A methionine on one helix offers a binder a flexible, oily foothold, with an aspartate and an asparagine close by. It belongs to our target, a putative P27 family phage terminase small subunit from Bacillales. Every structure and binding outcome here comes from computation, not measurement.

Target: MAHEYKPKNIRKKAAKDVFYTLANELEKVNKLNDKTYLIINNFALLEQIKLDLIDDIRARGVVELFKNGSQEMMRDNKSVDKVMNTIERQRRLLAELRLTPASEREIVGMVATVEESDEFEKY

Starting nanobody: QLQLVESGGGLVQAGGSLRLSCTASGSTFLMGWFRQGPGKEREFVASILVSLGITYYVDSVKGRFTISRDNAKNTLYLQMNSLKSEDTAVYYCAARASRSGDGFTHWGKGTRVTVSS

Modelled complex:
Amino acid sequence: MAHEYKPKNIRKKAAKDVFYTLANELEKVNKLNDKTYLIINNFALLEQIKLDLIDDIRARGVVELFKNGSQEMMRDNKSVDKVMNTIERQRRLLAELRLTPASEREIVGMVATVEESDEFEKY
Amino acid sequence: QLQLVESGGGLVQAGGSLRLSCTASGSTFLMGWFRQGPGKEREFVASILVSLGITYYVDSVKGRFTISRDNAKNTLYLQMNSLKSEDTAVYYCAARASRSGDGFTHWGKGTRVTVSS
């Protein structure tokens, strides 16, 4: 009853679900502890941040018109680089957990990532 | 040396549909469509962040145009429905191959779309 590991500073349901799935998979193999808790909480926090960044890109696009005095140019929406950073950080955190291949596939299927039909997408 | 080749332009009556294609010779990180109407500056139409499939449209085409991508063919599409005379333009495919850089860096030669009443 107890002393459960719970998500900290995570509000979005999708990110909480990722946290609990990670916790459950680690518990199955007796790897849920204070160290791995920090890793999965950071992973879930990054998922929440990624979802917010994706929402921004959907709202404003991948590029934006930038005006500086009389100059106009199309520049990247800064959320584009940030979302790619969160994806890479999540990949590294997931690797540190050393999950079974089945567990890893479950988590990858839950996180915001590439469209299902795109085989050439890369980070 | 990323190359972009558009096709699918033509003459279509108002209310009609047309699908543009753009085949890329290599990897793409960002892709999009721009257009230039007679006597006008080139304007943004739609974009896609390839790795995440996130799309964005200029307001004037929302609900009428759909950007999509076939990764196996390395081809970007623009499905244009409910075409209006105002959509008459040369349509340009644009892309950037890598995450590094800013904005769109490579452009196709364009394909002409004429919408008649």

Numbering runs sequentially along each chain, not by an antibody scheme. Each step makes substitutions in the incumbent, the best nanobody so far. Residues are the binder's unless marked as the target's.

Problem. Take G to N at position 53 and I to L at position 54. The glycine grazes target E115, and the isoleucine rests on target I54, I57 and R58. What follows?

Solution. Predicted affinity rises, and this becomes the incumbent. L54 keeps the same helical partners, while N53 has no steady contact. Leucine may fit better, but the contacts do not explain the gain.

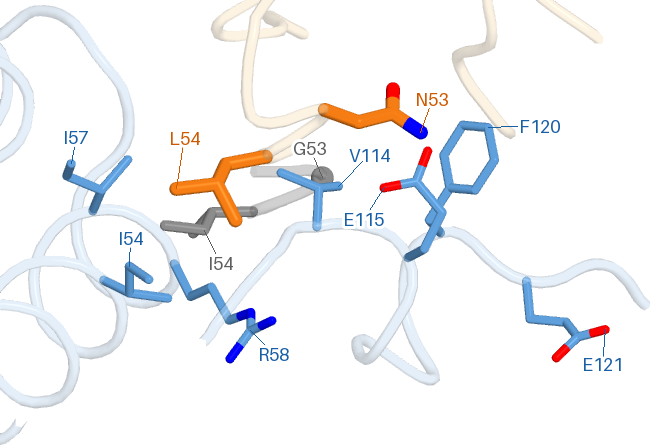
G to N at position 53 and I to L at position 54 near target I54, I57, R58 and E115, with old side chains gray, new ones orange and target residues blue. The close-ups each come from a single predicted structure, whose polar contacts are dashed; the discussion ignores those that don't recur across predictions.

Problem. S51 brushes target M84 and V114, and L52 lies against target V83, I87 and V114. What comes of S to N at position 51 with L to Y at position 52?

Solution. Computed binding goes down sharply, with no reliable pose, so the incumbent stays. Tyrosine may be too bulky for that aliphatic patch, though asparagine could share the blame.

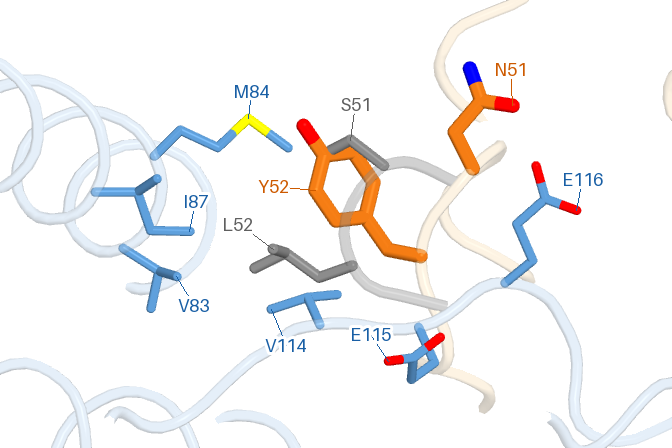
N51 and Y52 near target V83, M84, I87 and V114.

Problem. Consider S to P at position 51, T to H at position 55 and F to L at position 104. The serine skims target M84 and V114, the threonine has no steady partner, and the phenylalanine meets target V63. Which way does binding move?

Solution. The modelled interaction gets stronger, and all three substitutions carry forward. P51 nestles against target M84, V114 and Y123, and its backbone hydrogen-bonds to that of target E115. H55 grazes target R58, L104 keeps target V63, and F29 gains target Y123. Proline plausibly stiffens the loop in a useful shape, although its effect is not isolated.

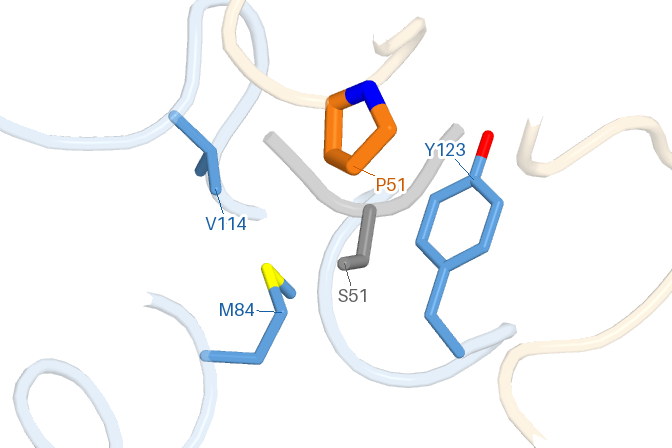
S to P at position 51 beside target M84, V114 and Y123.

Problem. T28 makes a backbone hydrogen bond to target Y123, which P51 also touches. How do T to F at position 28 and P to I at position 51 fare?

Solution. The pair is predicted to be very damaging and is dropped. No trustworthy complex emerges. Isoleucine is nonpolar too, but may lack a backbone constraint that the loop needs.

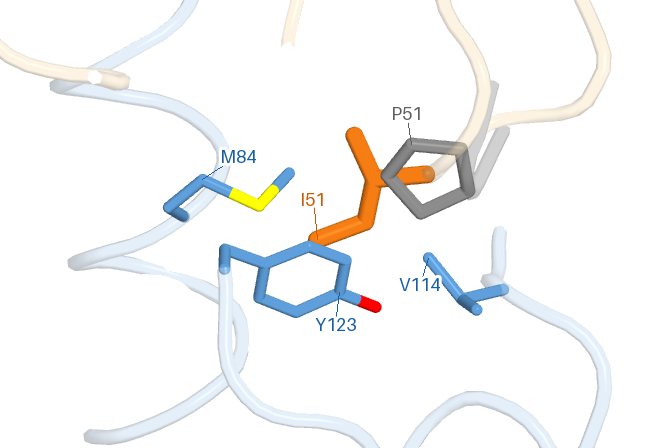
P to I at position 51 beside target M84, V114 and Y123.

Problem. Try P to S at position 51, H to P at position 55 and D to S at position 102. P51 sits on the patch around target M84, and H55 brushes target R58. D102 touches target R75 and hydrogen-bonds to the backbone of target D76, close to its like charge. What happens?

Solution. Predicted affinity falls steeply, and the incumbent stands. The pose shifts, and none of the new residues holds a contact. F29 loses target Y123, and L54 loses target R58. Moving the proline may reshape the loop.

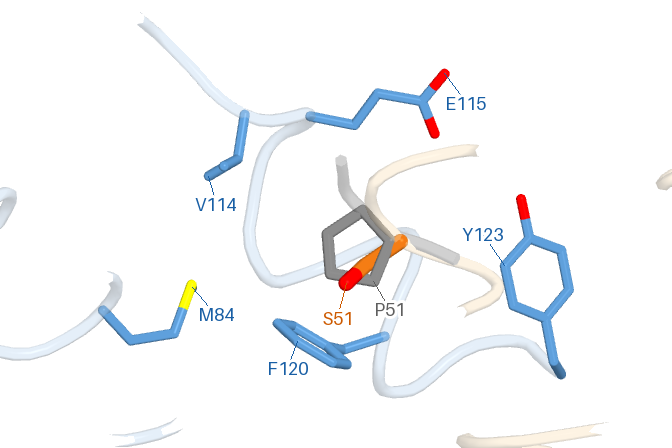
P to S at position 51 near target M84, V114, E115 and Y123.

Problem. L54 lies on target I54, I57 and R58, S98 has no steady partner, and D102 adjoins target R75 and D76. What about L to V at position 54, S to D at position 98 and D to A at position 102?

Solution. The set is predicted to be tolerated, with little change, and is not adopted. V54 keeps the helix contacts, D98 finds none, and A102 skims target M74, R75 and D76. S47 and G101 gain hydrogen bonds to target V62 and D76 respectively, while L49 loses target V80. Gains and losses may cancel.

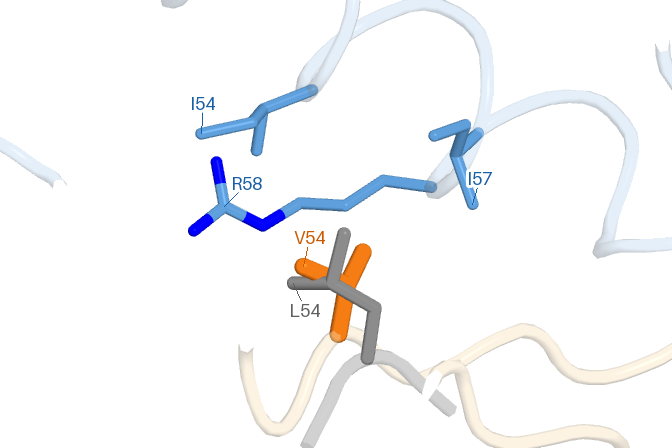
L to V at position 54 beside target I54, I57 and R58.

Problem. L49 contacts target I57 and V80, while Y56 covers target A59, R60 and G61. What do L to I at position 49 and Y to I at position 56 do?

Solution. The variant is predicted to bind far more weakly and is set aside, its placement uncertain. A branched side chain may replace a flat ring poorly over the target's glycine.

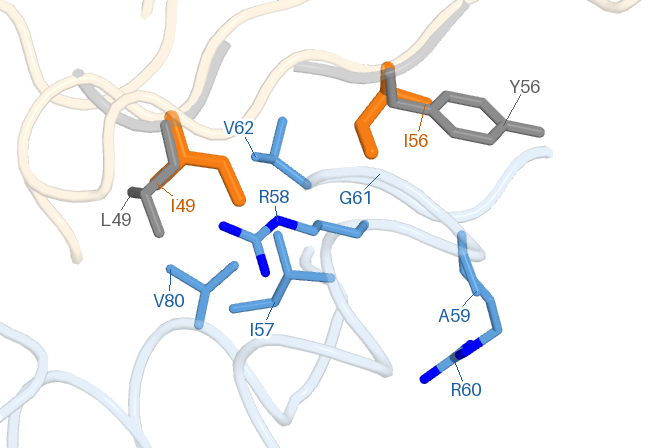
I49 and I56, overlaid on the incumbent's pose, near target I57, R60, G61 and V80.

Problem. Next come F to M at position 29 and G to Y at position 101. The phenylalanine presses on target V80, M84 and Y123, and the glycine just reaches target D76. Your guess?

Solution. The modelled interaction gets much weaker, no dependable pose appears, and neither substitution is kept. Losing the ring or crowding the glycine's loop could be responsible.

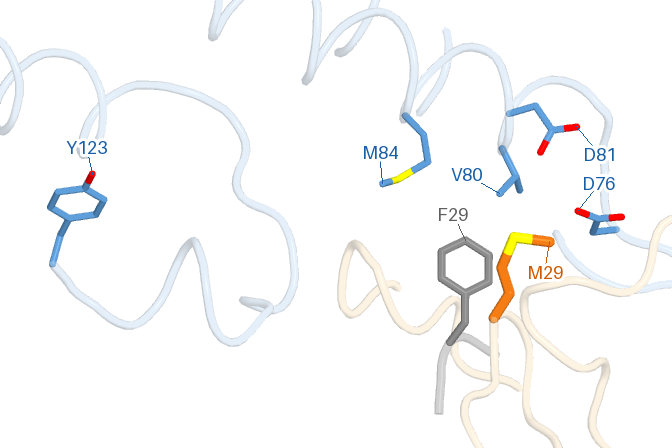
F to M at position 29 near target V80, M84 and Y123.

Problem. R99 forms a salt bridge with target D81, hydrogen-bonds to its backbone and to target N85, and shares target M84 and Y123 with F29. What of F to L at position 29 with R to H at position 99?

Solution. Down goes computed binding, a long way, and the incumbent remains. The pose is unresolved, but histidine, shorter and mostly neutral, probably cannot reproduce arginine's network.

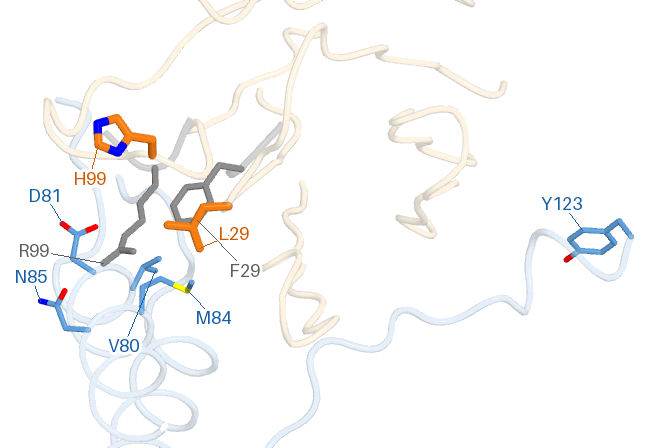
L29 and H99 near target V80, D81, M84 and N85.

Problem. S100 has no steady partner, and D102 still sits by target R75 and D76. Where do S to R at position 100 and D to A at position 102 lead?

Solution. This design is predicted to bind more tightly and takes over as incumbent. R100 makes no lasting contact, A102 grazes target D76, L104 gains target M74, and L49 loses target V80. Relief of charge repulsion is plausible, but the same alanine brings no net gain alongside V54 and D98, so the loop's overall charge may matter.

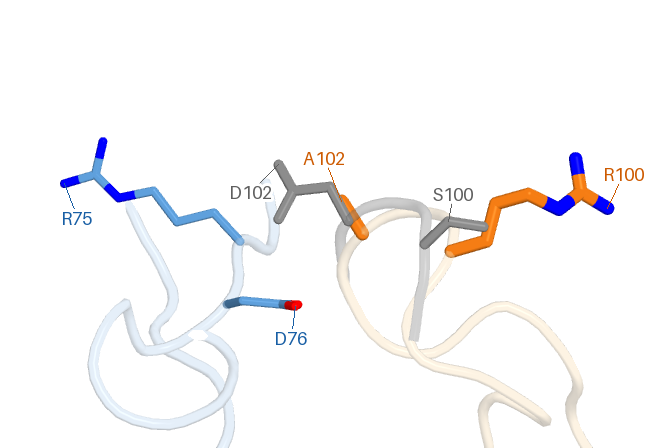
R100 and A102 with target R75 and D76.

Problem. Suppose P to R at position 51, which faces target M84, V114 and Y123, accompanies L to V at position 104, which rests on target M74. What results?

Solution. Predicted affinity falls heavily, with no convincing complex, and the step is discarded. Arginine may suit the nonpolar patch badly, and valine may fall short of target M74.

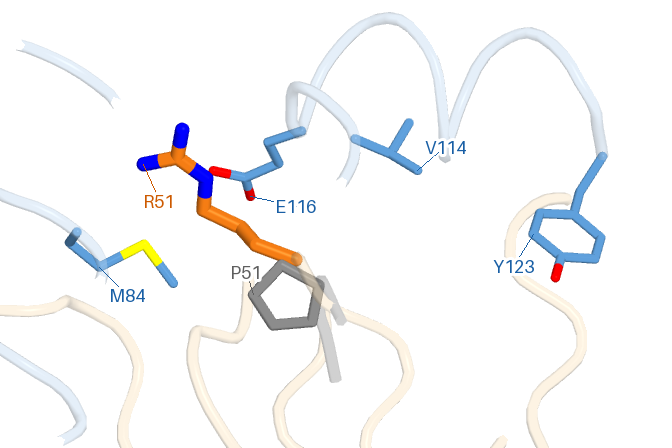
P to R at position 51 near target M84, V114 and Y123.

Problem. L54 touches target I54, I57 and R58, and Y56 spans target A59 to G61. How about L to I at position 54 with Y to R at position 56?

Solution. This step is predicted to be severely damaging and is rejected, with no settled pose. The starting design accommodates isoleucine here, so suspicion falls on arginine, which removes the ring and brings positive charge near target R60.

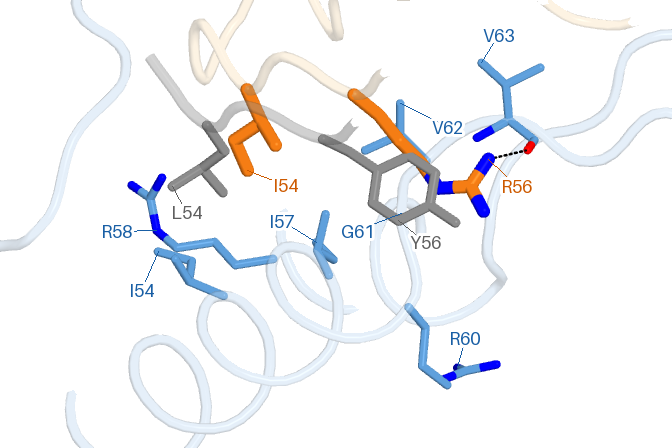
Binder I54 and R56 near target I57, R58, R60 and G61.

Problem. Target D76 has a salt bridge with R96 and a backbone hydrogen bond with G103. What follows R to Y at position 96 and G to I at position 103?

Solution. Computed binding goes down greatly, and the incumbent holds. The variant cannot be placed reliably. Tyrosine lacks the charge for the bridge, and isoleucine may distort the loop.

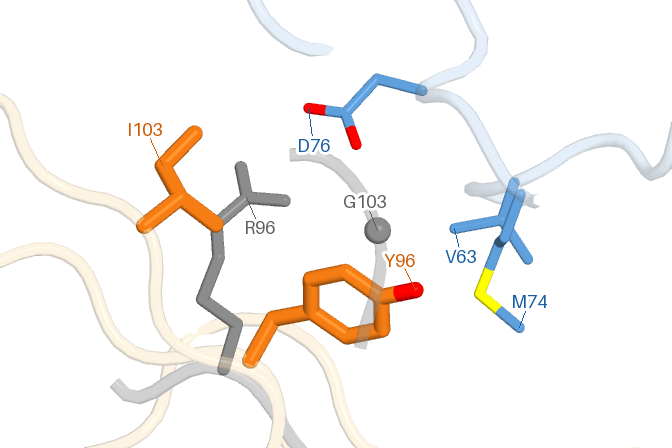
Y96 and I103, overlaid on the incumbent's pose, near target V63, M74 and D76.

Problem. Now take F to V at position 29 and Y to N at position 56. One ring meets target V80, M84 and Y123, the other target A59 to G61. What do you expect?

Solution. The modelled interaction gets far weaker, without a credible pose, and both rings stay. The smaller side chains probably cover too little surface.

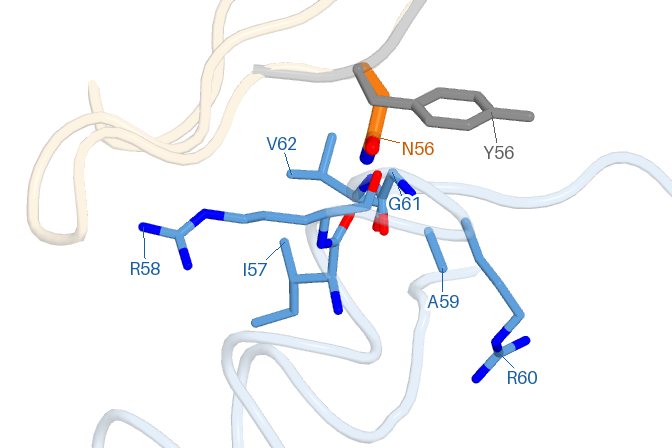
Y to N at position 56, overlaid on the incumbent's pose, near target A59, R60 and G61.

Problem. T28 hydrogen-bonds to target Y123, H55 skims target R58, and A97 lacks a steady partner. What is the effect of T to F at position 28, H to R at position 55 and A to F at position 97?

Solution. Predicted affinity falls sharply, and none is retained. R55 forms a salt bridge with target E121, but neither phenylalanine finds a partner. L49 trades target I57 for target V80, P51 loses target M84, and L52 loses target I54. The bridge apparently cannot repay those losses.

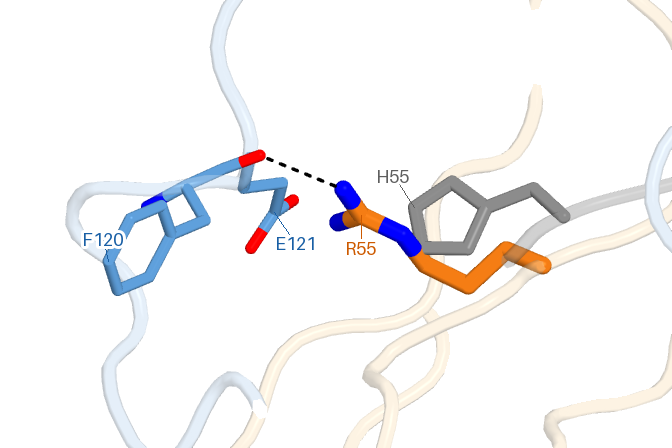
H to R at position 55 near target F120 and E121.

Problem. L54 leans on the helix around target I57, and G103 hydrogen-bonds to target D76. How do L to F at position 54 and G to Q at position 103 compare?

Solution. The variant is predicted to bind much more weakly and is dropped, with no clear pose. Position 54 accommodates aliphatic residues but perhaps not a ring, or position 103 may need glycine's flexibility.

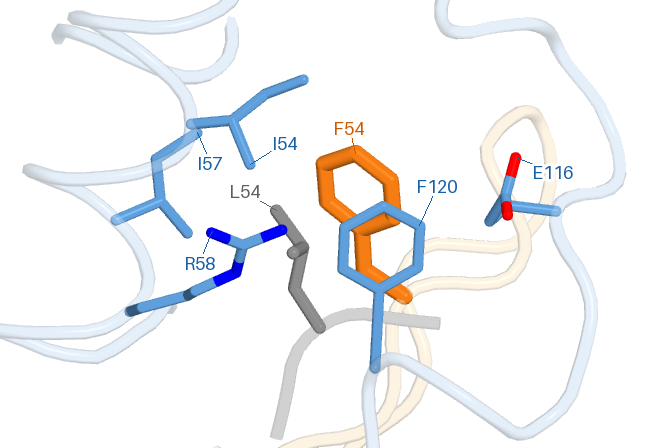
L to F at position 54 near target I54, I57 and R58.

Problem. Consider P to S at position 51 and R to K at position 96. The proline contacts target M84, V114, E115 and Y123, and the arginine pairs with target D76. Which way now?

Solution. Computed binding goes down steeply, leaving the pose uncertain and the incumbent in place. Earlier designs accommodate serine, so lysine may contribute: it keeps the charge but not arginine's hydrogen-bonding geometry.

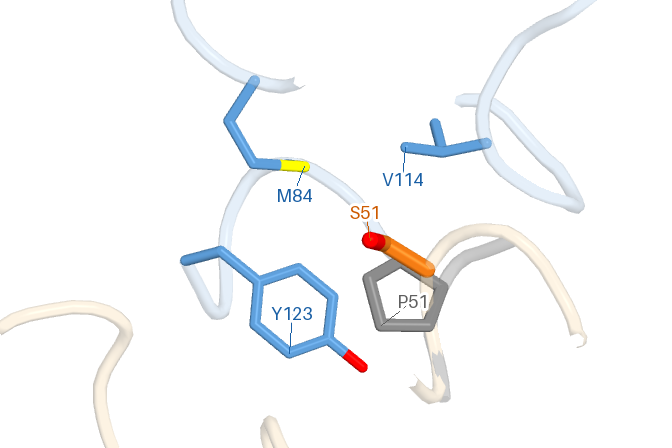
P to S at position 51, overlaid on the incumbent's pose, near target M84, V114 and Y123.

Problem. I48 brushes target V62, R99 engages target D81, M84 and N85, and A102 grazes target D76. What about I to R at position 48, R to K at position 99 and A to Y at position 102?

Solution. Together they are predicted to be highly damaging and are not kept. With no reliable complex, the cause is open. Arginine may disturb the nanobody's core, or lysine may thin the polar network.

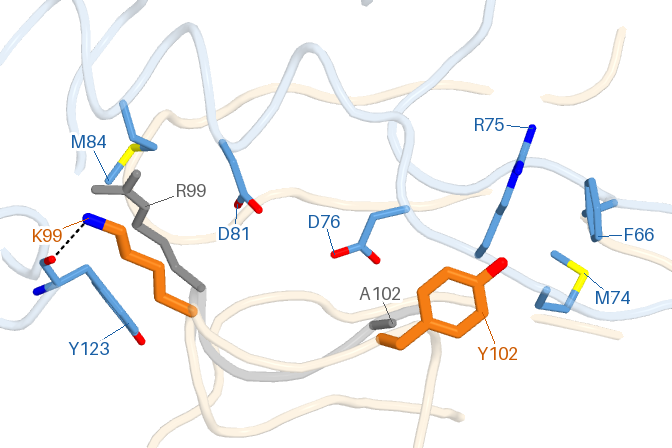
K99 and Y102 near target D76, D81 and M84.

The best design carries P51, N53, L54, H55, R100, A102 and L104, and is predicted to bind far more tightly than the start, with a confidently modelled interface.

Final nanobody: QLQLVESGGGLVQAGGSLRLSCTASGSTFLMGWFRQGPGKEREFVASILVPLNLHYYVDSVKGRFTISRDNAKNTLYLQMNSLKSEDTAVYYCAARASRRGAGLTHWGKGTRVTVSS

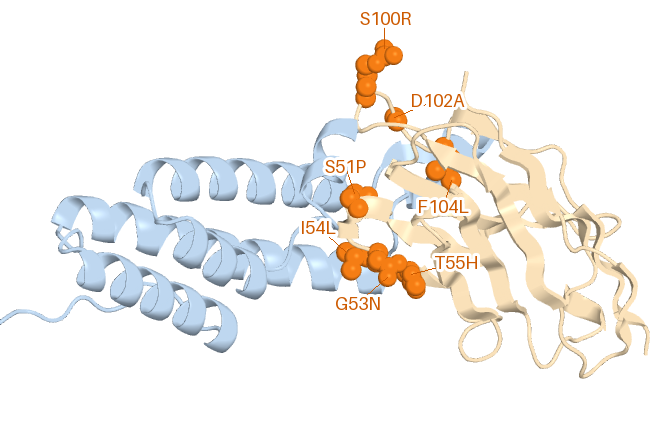
The whole final complex, with the target pale blue, the binder pale orange and side chains that differ from the start as orange spheres.

What, then, does this target want? The predictions favor F29 and P51 against target M84 and Y123, aliphatic side chains at positions 49, 52 and 54 along the helices, a flat Y56 over target A59 to G61, and L104 on target M74. They favor arginines at positions 96 and 99, facing target D76 and D81, with a small neutral residue at 102 and glycine at 103.

They argue against removing the rings at 29 and 56, replacing P51, adding bulk at 28, 52 or 103, and probably placing negative charge near target D76. Because every step combines substitutions, each of these preferences remains an inference.